Designing a minibinder against an ArsR family transcriptional regulator

The target is an ArsR family transcriptional regulator from Gammaproteobacteria.

Target sequence: MELETVAKVLKELGHPVRLKVYKEITKAGYTGIPVGDIQAKVNIPASTLTHHISALVSAKLVKQRRVGRVLFCAIEYGALEAVIEYLTSECCINEQPTDQ

Starting binder sequence: GDEDDEEVLEKVTLEQFKEFLQTADFQKARTRLLRAFDKFRQNNSDEAADEFIEALAGLVKAFKEFAKKVKEEEEES

Co-folded model of the target and the binder:
């Protein structure tokens, strides 16, 4: 459930190249960064970059938007904030049956 | 290579992940990450973004080191 989701996020970020991709998207802020600019900064084949971006989108860490012919990637805070909130609360405890 | 690190994390069970959350290395990395994320949310500067990503990388590194230790213990026993 929530623990499994947190584990999945950390496993996804365990790919060094993927973490590097995530870093570039994070630094671009709310406006995002074109996929071509990410490729130039990370210097990997386009198909490889597409796989990493797809993984980040699937984990809800990155959002894509198309503006004309350009595909932008931007950081998505919702899932990241949920993971952070989980880690901030009384994390790491066994779930109590009283949870709604 | 970095491919071995990716494989070792994929083999971590949920039970082993729960064990990682009890380690001092996790708690230290968690504290750093929470502080860096809060700062990054407040100002969004390039420096704050770098600190956030470094803290996140530190948590991932702690997880990788835990996973390698667990794998080594399984092989030695």
């Amino acid at each position: 459930m929530e623990l499994e989701t947190v584990a999945k996020v950390l496993k996804e970020l365990g790919h060094p190249v993927r973490l590097k991709v995530y870093k570039e998207i994070t630094k671009a802020g709310y406006t995002g960064i074109p996929v071509g600019d990410i490729q130039a900064k990370v210097n990997i084949p386009a198909s490889t970059l597409t796989h990493h971006i797809s993984a980040l989108v699937s984990a809800k860490l990155v959002k894509q938007r198309r503006v004309g012919r350009v595909l932008f990637c931007a950081i998505e805070y919702g899932a990241l904030e949920a993971v952070i909130e989980y880690l901030t609360s009384e994390c790491c405890i066994n779930e109590q049956p009283t949870d709604q | 290579g970095d491919e071995d690190d990716e494989e070792v994390l994929e083999k971590v069970t949920l039970e082993q992940f729960k064990e990682f959350l009890q380690t001092a290395d996790f708690q230290k990395a968690r504290t750093r990450l929470l502080r860096a994320f809060d700062k990054f949310r407040q100002n969004n500067s390039d420096e704050a973004a770098d600190e956030f990503i470094e803290a996140l990388a530190g948590l991932v590194k702690a997880f990788k080191e835990f996973a390698k230790k667990v794998k080594e213990e399984e092989e030695e026993s």

Every structure and outcome here reflects a computational prediction of the interface, and none is an experimental measurement.

1. The first mutant has isoleucine in place of Phe17 and arginine in place of Leu56. Phe17, on binder helix 2, rests against target Leu3, Val6, Ala7 and Leu10, while Leu56, on helix 4, meets target Leu13 and Tyr22. Predicted binding is greatly reduced, so the starting sequence remains the working design. No reliable bound arrangement emerges. Shrinking one hydrophobic anchor and charging another could each be responsible.

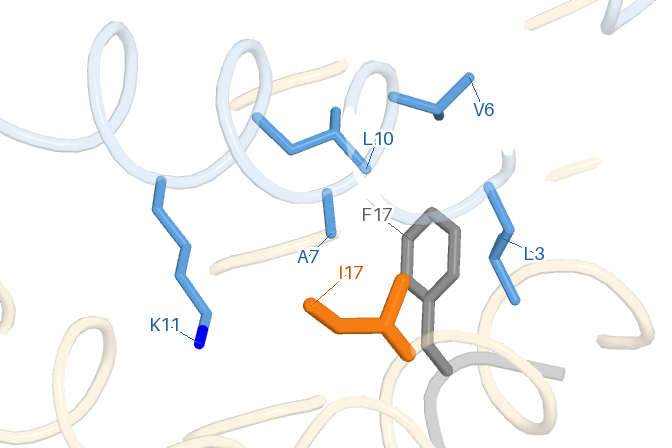
Isoleucine in place of Phe17 near target Leu3, Val6, Ala7 and Leu10, with the old side chain gray, the new orange and target residues blue. Throughout, dashed lines are the polar contacts of just the one model drawn; the text counts only contacts that most of the models share.

2. Helix 1 receives tyrosine in place of Glu6 and glutamine in place of Glu10. Glu6 hydrogen-bonds to target His15 and touches Pro16; binder Glu10 only grazes target Lys11. The mutant ranks higher and becomes the working design. Tyr6 lies against target Gly14 and His15, and Gln10 hydrogen-bonds to the backbone of target Lys11. The ring's packing, the new bond or both may account for the gain.

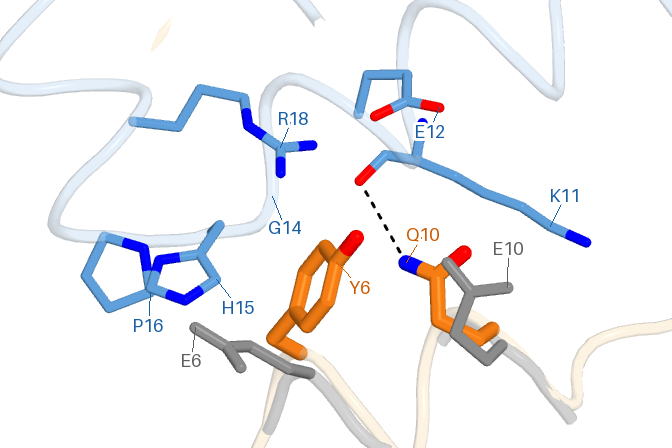
Tyrosine in place of Glu6 and glutamine in place of Glu10, near target Lys11, Gly14, His15 and Pro16.

3. Asparagine in place of Gln27 shortens a helix 3 side chain that touches target Cys92. Predicted binding is essentially unchanged, and the substitution is not kept. Asn27 scarcely reaches the cysteine, suggesting that this contact contributes little.

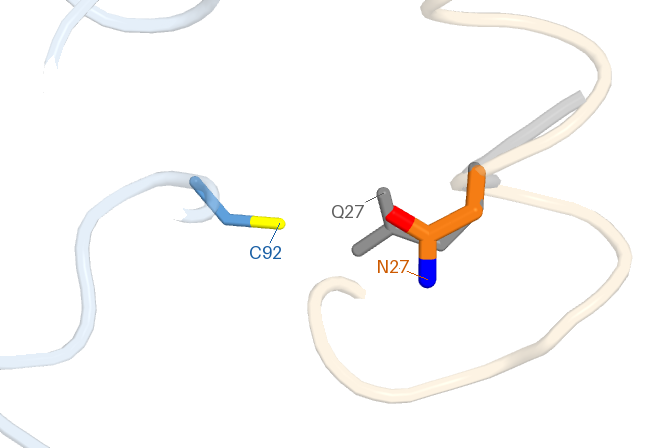
Asparagine in place of Gln27, near target Cys92.

4. This mutant carries arginine in place of Val60, which sits on helix 4 against target Leu13. It ranks far lower. Arg60 contacts target Gly14 and Pro16 instead, and binder Tyr6 loses its contact with that glycine. A long, charged side chain probably suits this hydrophobic spot poorly and disturbs the neighboring helix 1.

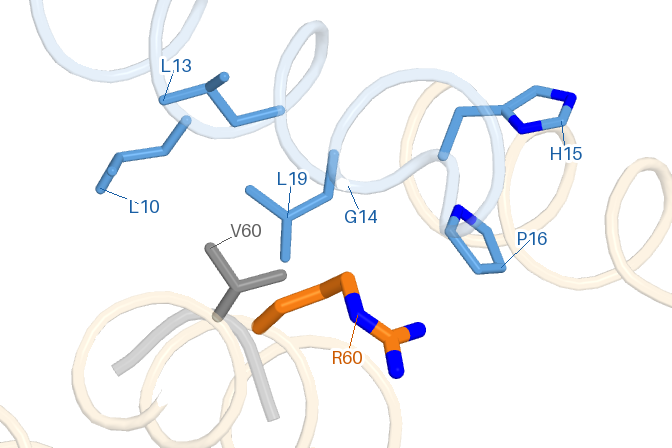
Arginine in place of Val60, near target Leu13, Gly14 and Pro16.

5. Helix 4 takes isoleucine in place of both Ala57, which just brushes target Leu19, and Val60, the partner of target Leu13. The pair is predicted to be neutral and is set aside. Ile57 now packs against target Leu19, and Ile60 against target Leu10 and Leu13. There seems to be room for more hydrocarbon here, but little reward for adding it.

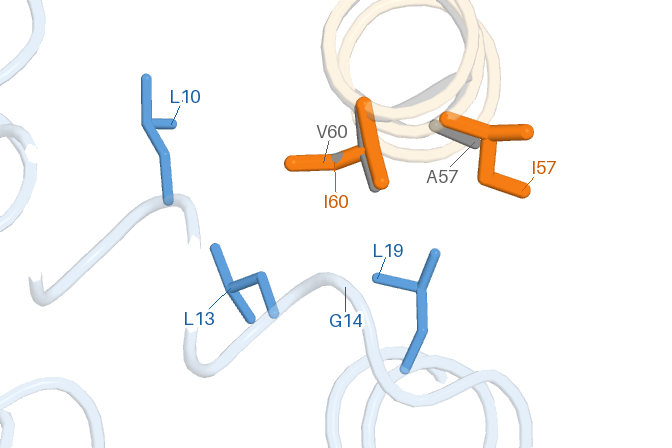
Isoleucine in place of Ala57 and Val60, near target Leu10, Leu13 and Leu19.

6. Methionine in place of Leu56 alters the helix 4 contact with target Leu13 and Tyr22. The mutant ranks about level with the working design, so leucine stays. Met56 keeps only the contact with target Leu13. Its flexible, nonpolar chain is apparently an adequate stand-in.

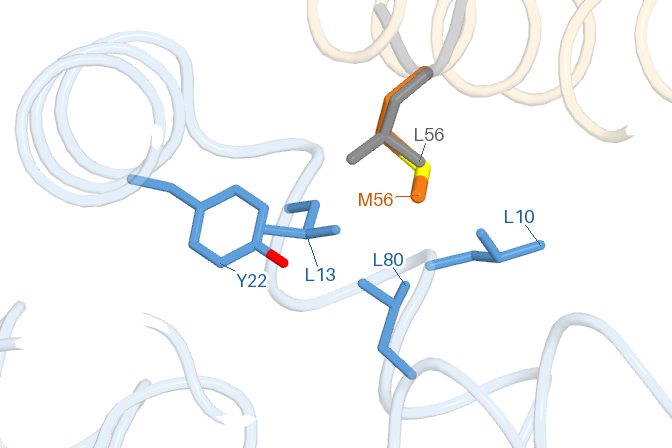
Methionine in place of Leu56, near target Leu13 and Tyr22.

7. Next comes tryptophan in place of Phe40, a helix 3 residue lying against target Thr26 and Tyr77. Predicted binding is improved, and Trp40 joins the working design. It retains both contacts and also reaches target Leu80. Elsewhere, binder Tyr6 gains a hydrogen bond to target Arg18, while binder Arg30 loses one to the backbone of target Leu87. The larger ring likely covers this hydrophobic patch more fully.

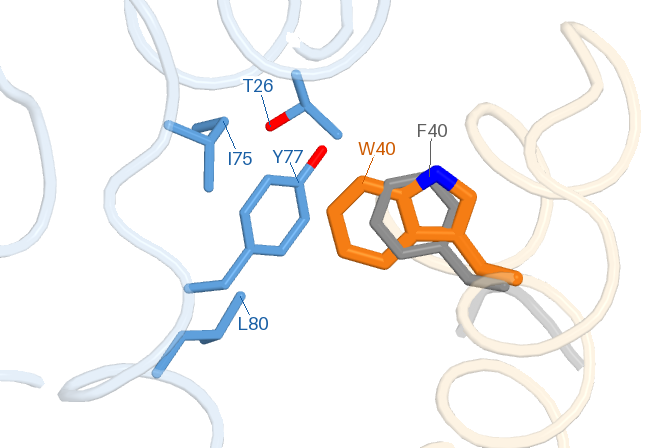
Tryptophan in place of Phe40, near target Thr26, Tyr77 and Leu80.

8. Helix 3 now receives lysine in place of Gln27 and arginine in place of Leu34. In the working design, Gln27 hydrogen-bonds to the backbone of target Cys91, and Leu34 touches target Thr88. The pair is predicted to be beneficial, and both are carried forward. Binder Lys27 has no lasting target contact, whereas Arg34 lies along target Ile84 and Thr88, hydrogen-bonds to that threonine and forms a salt bridge with target Glu85. Arginine's nonpolar stem and charged tip plausibly suit this mixed surface, although its effect is not isolated.

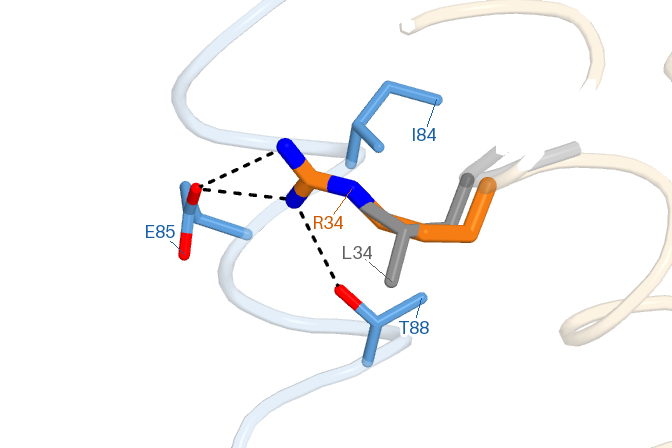
Arginine in place of Leu34, near target Ile84, Glu85 and Thr88.

9. Phenylalanine in place of Ile53 and leucine in place of Val60 enlarge two helix 4 residues. Ile53 touches target Tyr22, Lys23 and Thr26, and Val60 touches target Leu13. Predicted binding is about the same, and neither is kept. Both new side chains reach target Leu19, and Leu60 adds target Leu10 and Gly14, but binder Leu56 loses target Leu13. Gains and losses may cancel.

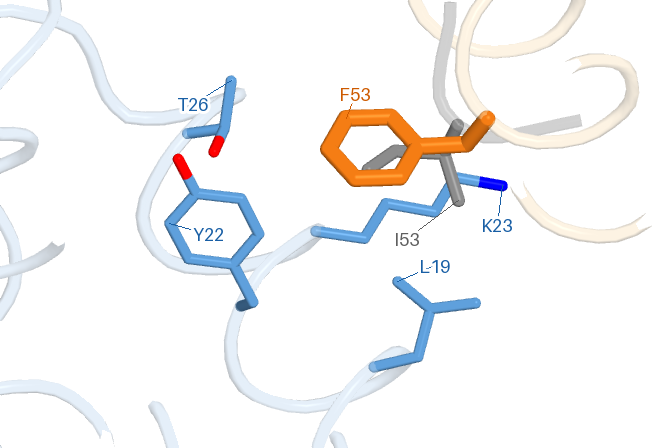
Phenylalanine in place of Ile53, near target Leu19, Tyr22, Lys23 and Thr26.

10. Here helix 4 has lysine in place of Leu56, the neighbor of target Leu13 and Tyr22. The substitution is predicted to be strongly deleterious. Lys56 keeps target Tyr22 and hydrogen-bonds to Thr26 but leaves Leu13, and binder Trp40 loses target Leu80. Since methionine is tolerated and the arginine-containing mutant fares badly, position 56 probably needs a nonpolar side chain. A hydrogen bond seldom repays the cost of burying a charge.

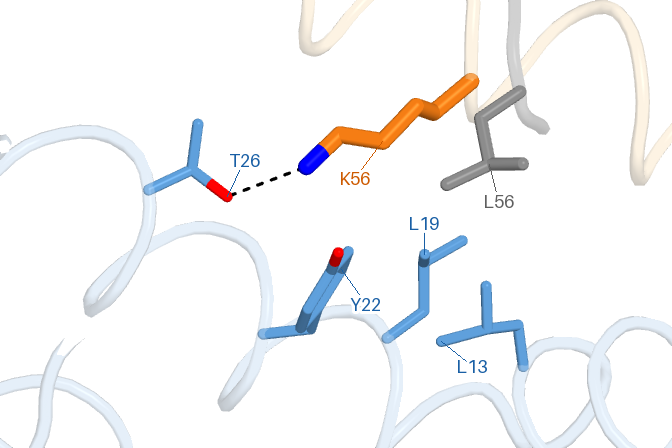
Lysine in place of Leu56, near target Leu13, Tyr22 and Thr26.

11. Arginine in place of Glu3 reverses a charge on helix 1, where the glutamate only skims target His15. The ranking hardly moves, and Glu3 stays. Arg3 finds no steady partner on the target, so this position is probably too peripheral for its charge to matter.

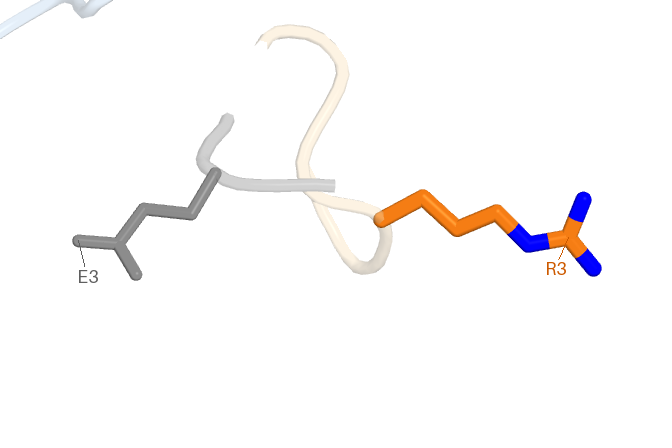
Arginine in place of Glu3, with the old binder laid onto the new pose and no target residue close enough to draw.

12. Alanine in place of Leu9 trims a helix 1 side chain that leans on target Lys11. The change is predicted to be neutral and is not adopted. Ala9 makes only glancing contact with the lysine, which suggests that the leucine's bulk is dispensable.

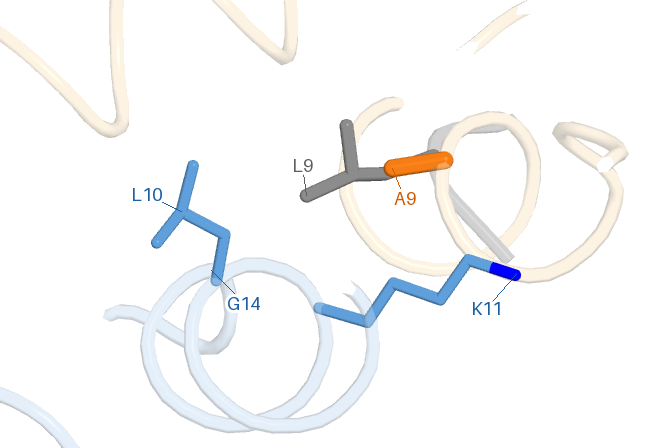
Alanine in place of Leu9, near target Leu10, Lys11 and Gly14.

13. This mutant combines aspartate in place of Leu9, beside target Lys11, with isoleucine in place of Phe52, which reaches from helix 4 to target Leu80. It is far inferior by the score. The binder can no longer be placed with confidence, so contacts offer no explanation. The acid at position 9 or the missing ring at 52 could upset the interface or the binder's own fold.

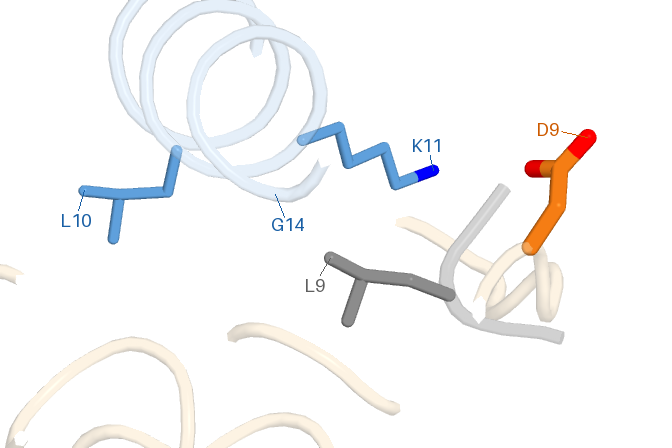
Aspartate in place of Leu9, laid onto the earlier design's pose near target Leu10, Lys11 and Gly14.

14. Alanine in place of Val12 changes the loop after helix 1, where the valine makes a backbone hydrogen bond to target Lys11. Predicted binding is sharply reduced. That bond survives, yet binder Val60 loses target Leu13, and binder Phe63 loses target Leu10 and Lys11. The valine side chain may therefore act indirectly, helping to position helix 4.

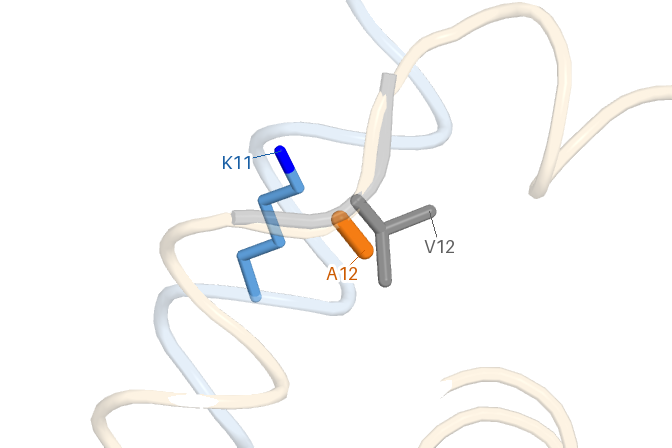
Alanine in place of Val12, near target Lys11.

15. Arginine in place of Asn44 accompanies phenylalanine in place of Ile53. Asn44, in the loop before helix 4, hardly reaches target Gly29; Ile53 meets target Tyr22, Lys23 and Thr26. Predicted binding is effectively unchanged, and the working design stands. Arg44 touches target Tyr77 and Phe53 adds target Leu19, but binder Arg41 loses that tyrosine and binder Phe37 loses target Leu80. The mutant seems mainly to trade contacts.

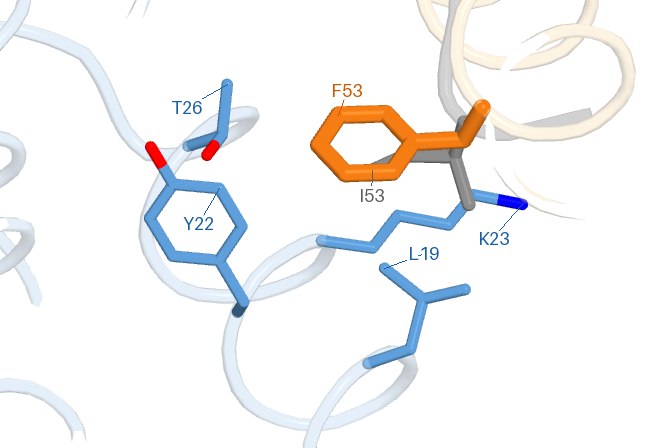
Phenylalanine in place of Ile53, beside target Leu19, Tyr22, Lys23 and Thr26.

16. The binder takes tryptophan in place of both Val12, the loop residue bonded to target Lys11, and Asp46, which touches target Lys27 from helix 4. The mutant ranks much lower. Trp46 preserves its contact, but Trp12 loses the backbone bond and settles against target Ala7, while binder Gln10 also loses its bond to target Lys11. Given the alanine result, a distorted loop is the likelier cause, though Trp46 may contribute.

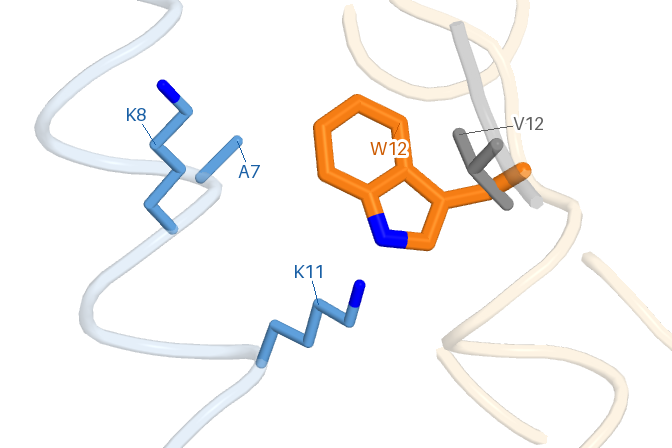
Tryptophan in place of Val12, near target Ala7, Lys8 and Lys11.

17. Leucine in place of Val8 is paired with alanine in place of Leu14. Val8, on helix 1, has no persistent target contact, while Leu14, on helix 2, touches target Leu3 and Glu4. Together they are predicted to be neutral, and neither is retained. Leu8 remains unengaged and Ala14 nearly loses both contacts, so packing at this edge appears to matter little.

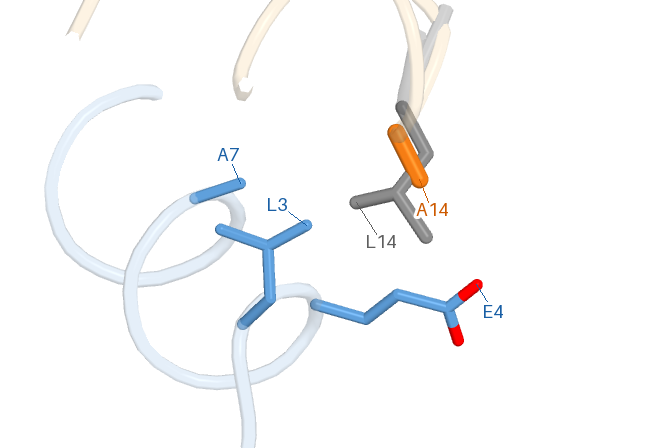
Alanine in place of Leu14, near target Leu3, Glu4 and Ala7.

18. Glutamate in place of Ala49 puts an acid where helix 4 rests against target Lys27. Predicted binding is reduced. Glu49 only brushes target Thr26 and Lys27, and that lysine loses both its contact with binder Asp46 and its salt bridge with binder Asp50. A nearby opposite charge does not guarantee a pairing; alanine's small size probably lets the existing partners approach.

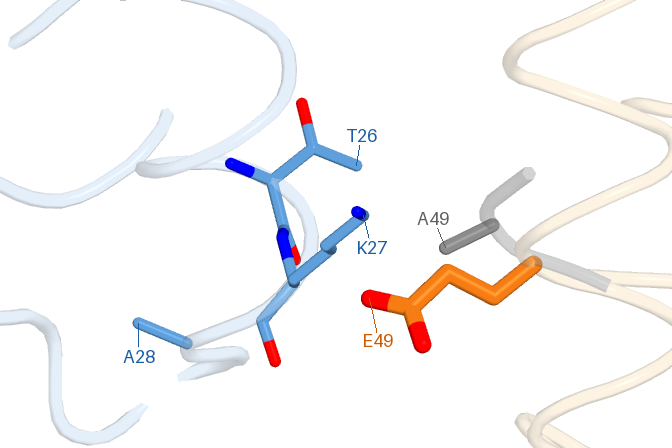
Glutamate in place of Ala49, near target Thr26, Lys27 and Ala28.

19. Glutamate in place of Leu9 comes with tryptophan in place of Leu33. Leu9 contacts target Lys11, and Leu33, on helix 3, contacts target Ile84. The combination is predicted to be highly deleterious and is dropped. It yields no dependable model of the complex. Tryptophan may overcrowd the interface, or an acid at position 9 may be harmful, but neither is tested alone.

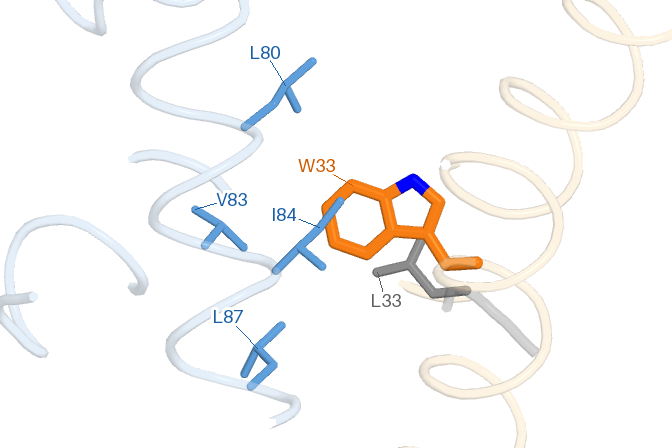
Tryptophan in place of Leu33, near target Leu80, Val83, Ile84 and Leu87.

The best design overall is mutant 8, which carries the new residues Tyr6, Gln10, Lys27, Arg34 and Trp40. It ranks far higher than the start, and its interface is predicted with confidence.

Final sequence: GDEDDYEVLQKVTLEQFKEFLQTADFKKARTRLRRAFDKWRQNNSDEAADEFIEALAGLVKAFKEFAKKVKEEEEES

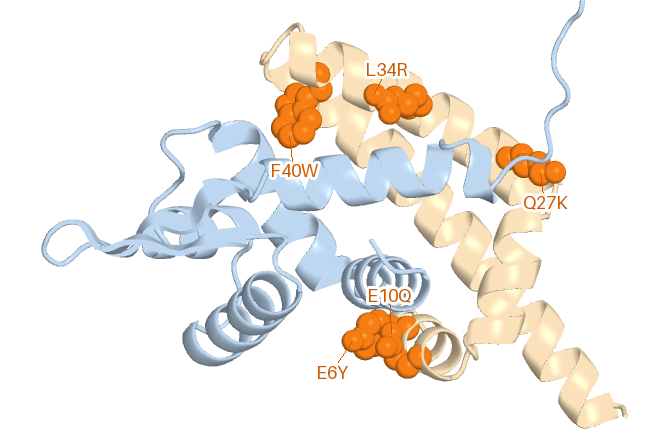
The final complex, with the target pale blue, the binder pale orange and side chains that differ from the start as orange spheres.

The predictions favor a binder that covers two hydrophobic stretches of the target. Binder Phe17, Ile53, Leu56, Leu59, Val60 and Phe63 cover the surface around target Leu3, Leu10, Leu13 and Tyr22. Binder Phe26, Leu33, Phe37, Trp40 and Phe52 cover target Tyr77, Leu80, Ile84 and Leu87. Position 40 prefers tryptophan's large ring, while 56 and 60 accept several nonpolar side chains. Extra bulk at 53, 57 and 60 brings no predicted gain in the combinations tried.

Around this core, the favored binder has Tyr6 beside target Gly14 and His15, Gln10 bonded to the backbone of target Lys11, and Arg34 facing target Glu85 and Thr88, although each arrives in a paired substitution. It keeps valine at loop position 12 and a small alanine at 49, beside the salt bridges from binder Asp50 to target Lys23 and Lys27.

The predictions argue against positive charge at binder positions 56 and 60, alanine at 12 and glutamate at 49. Acids at 9, tryptophan at 12 or 33, and isoleucine at 17 or 52 also deserve caution, though that evidence comes only from double mutants.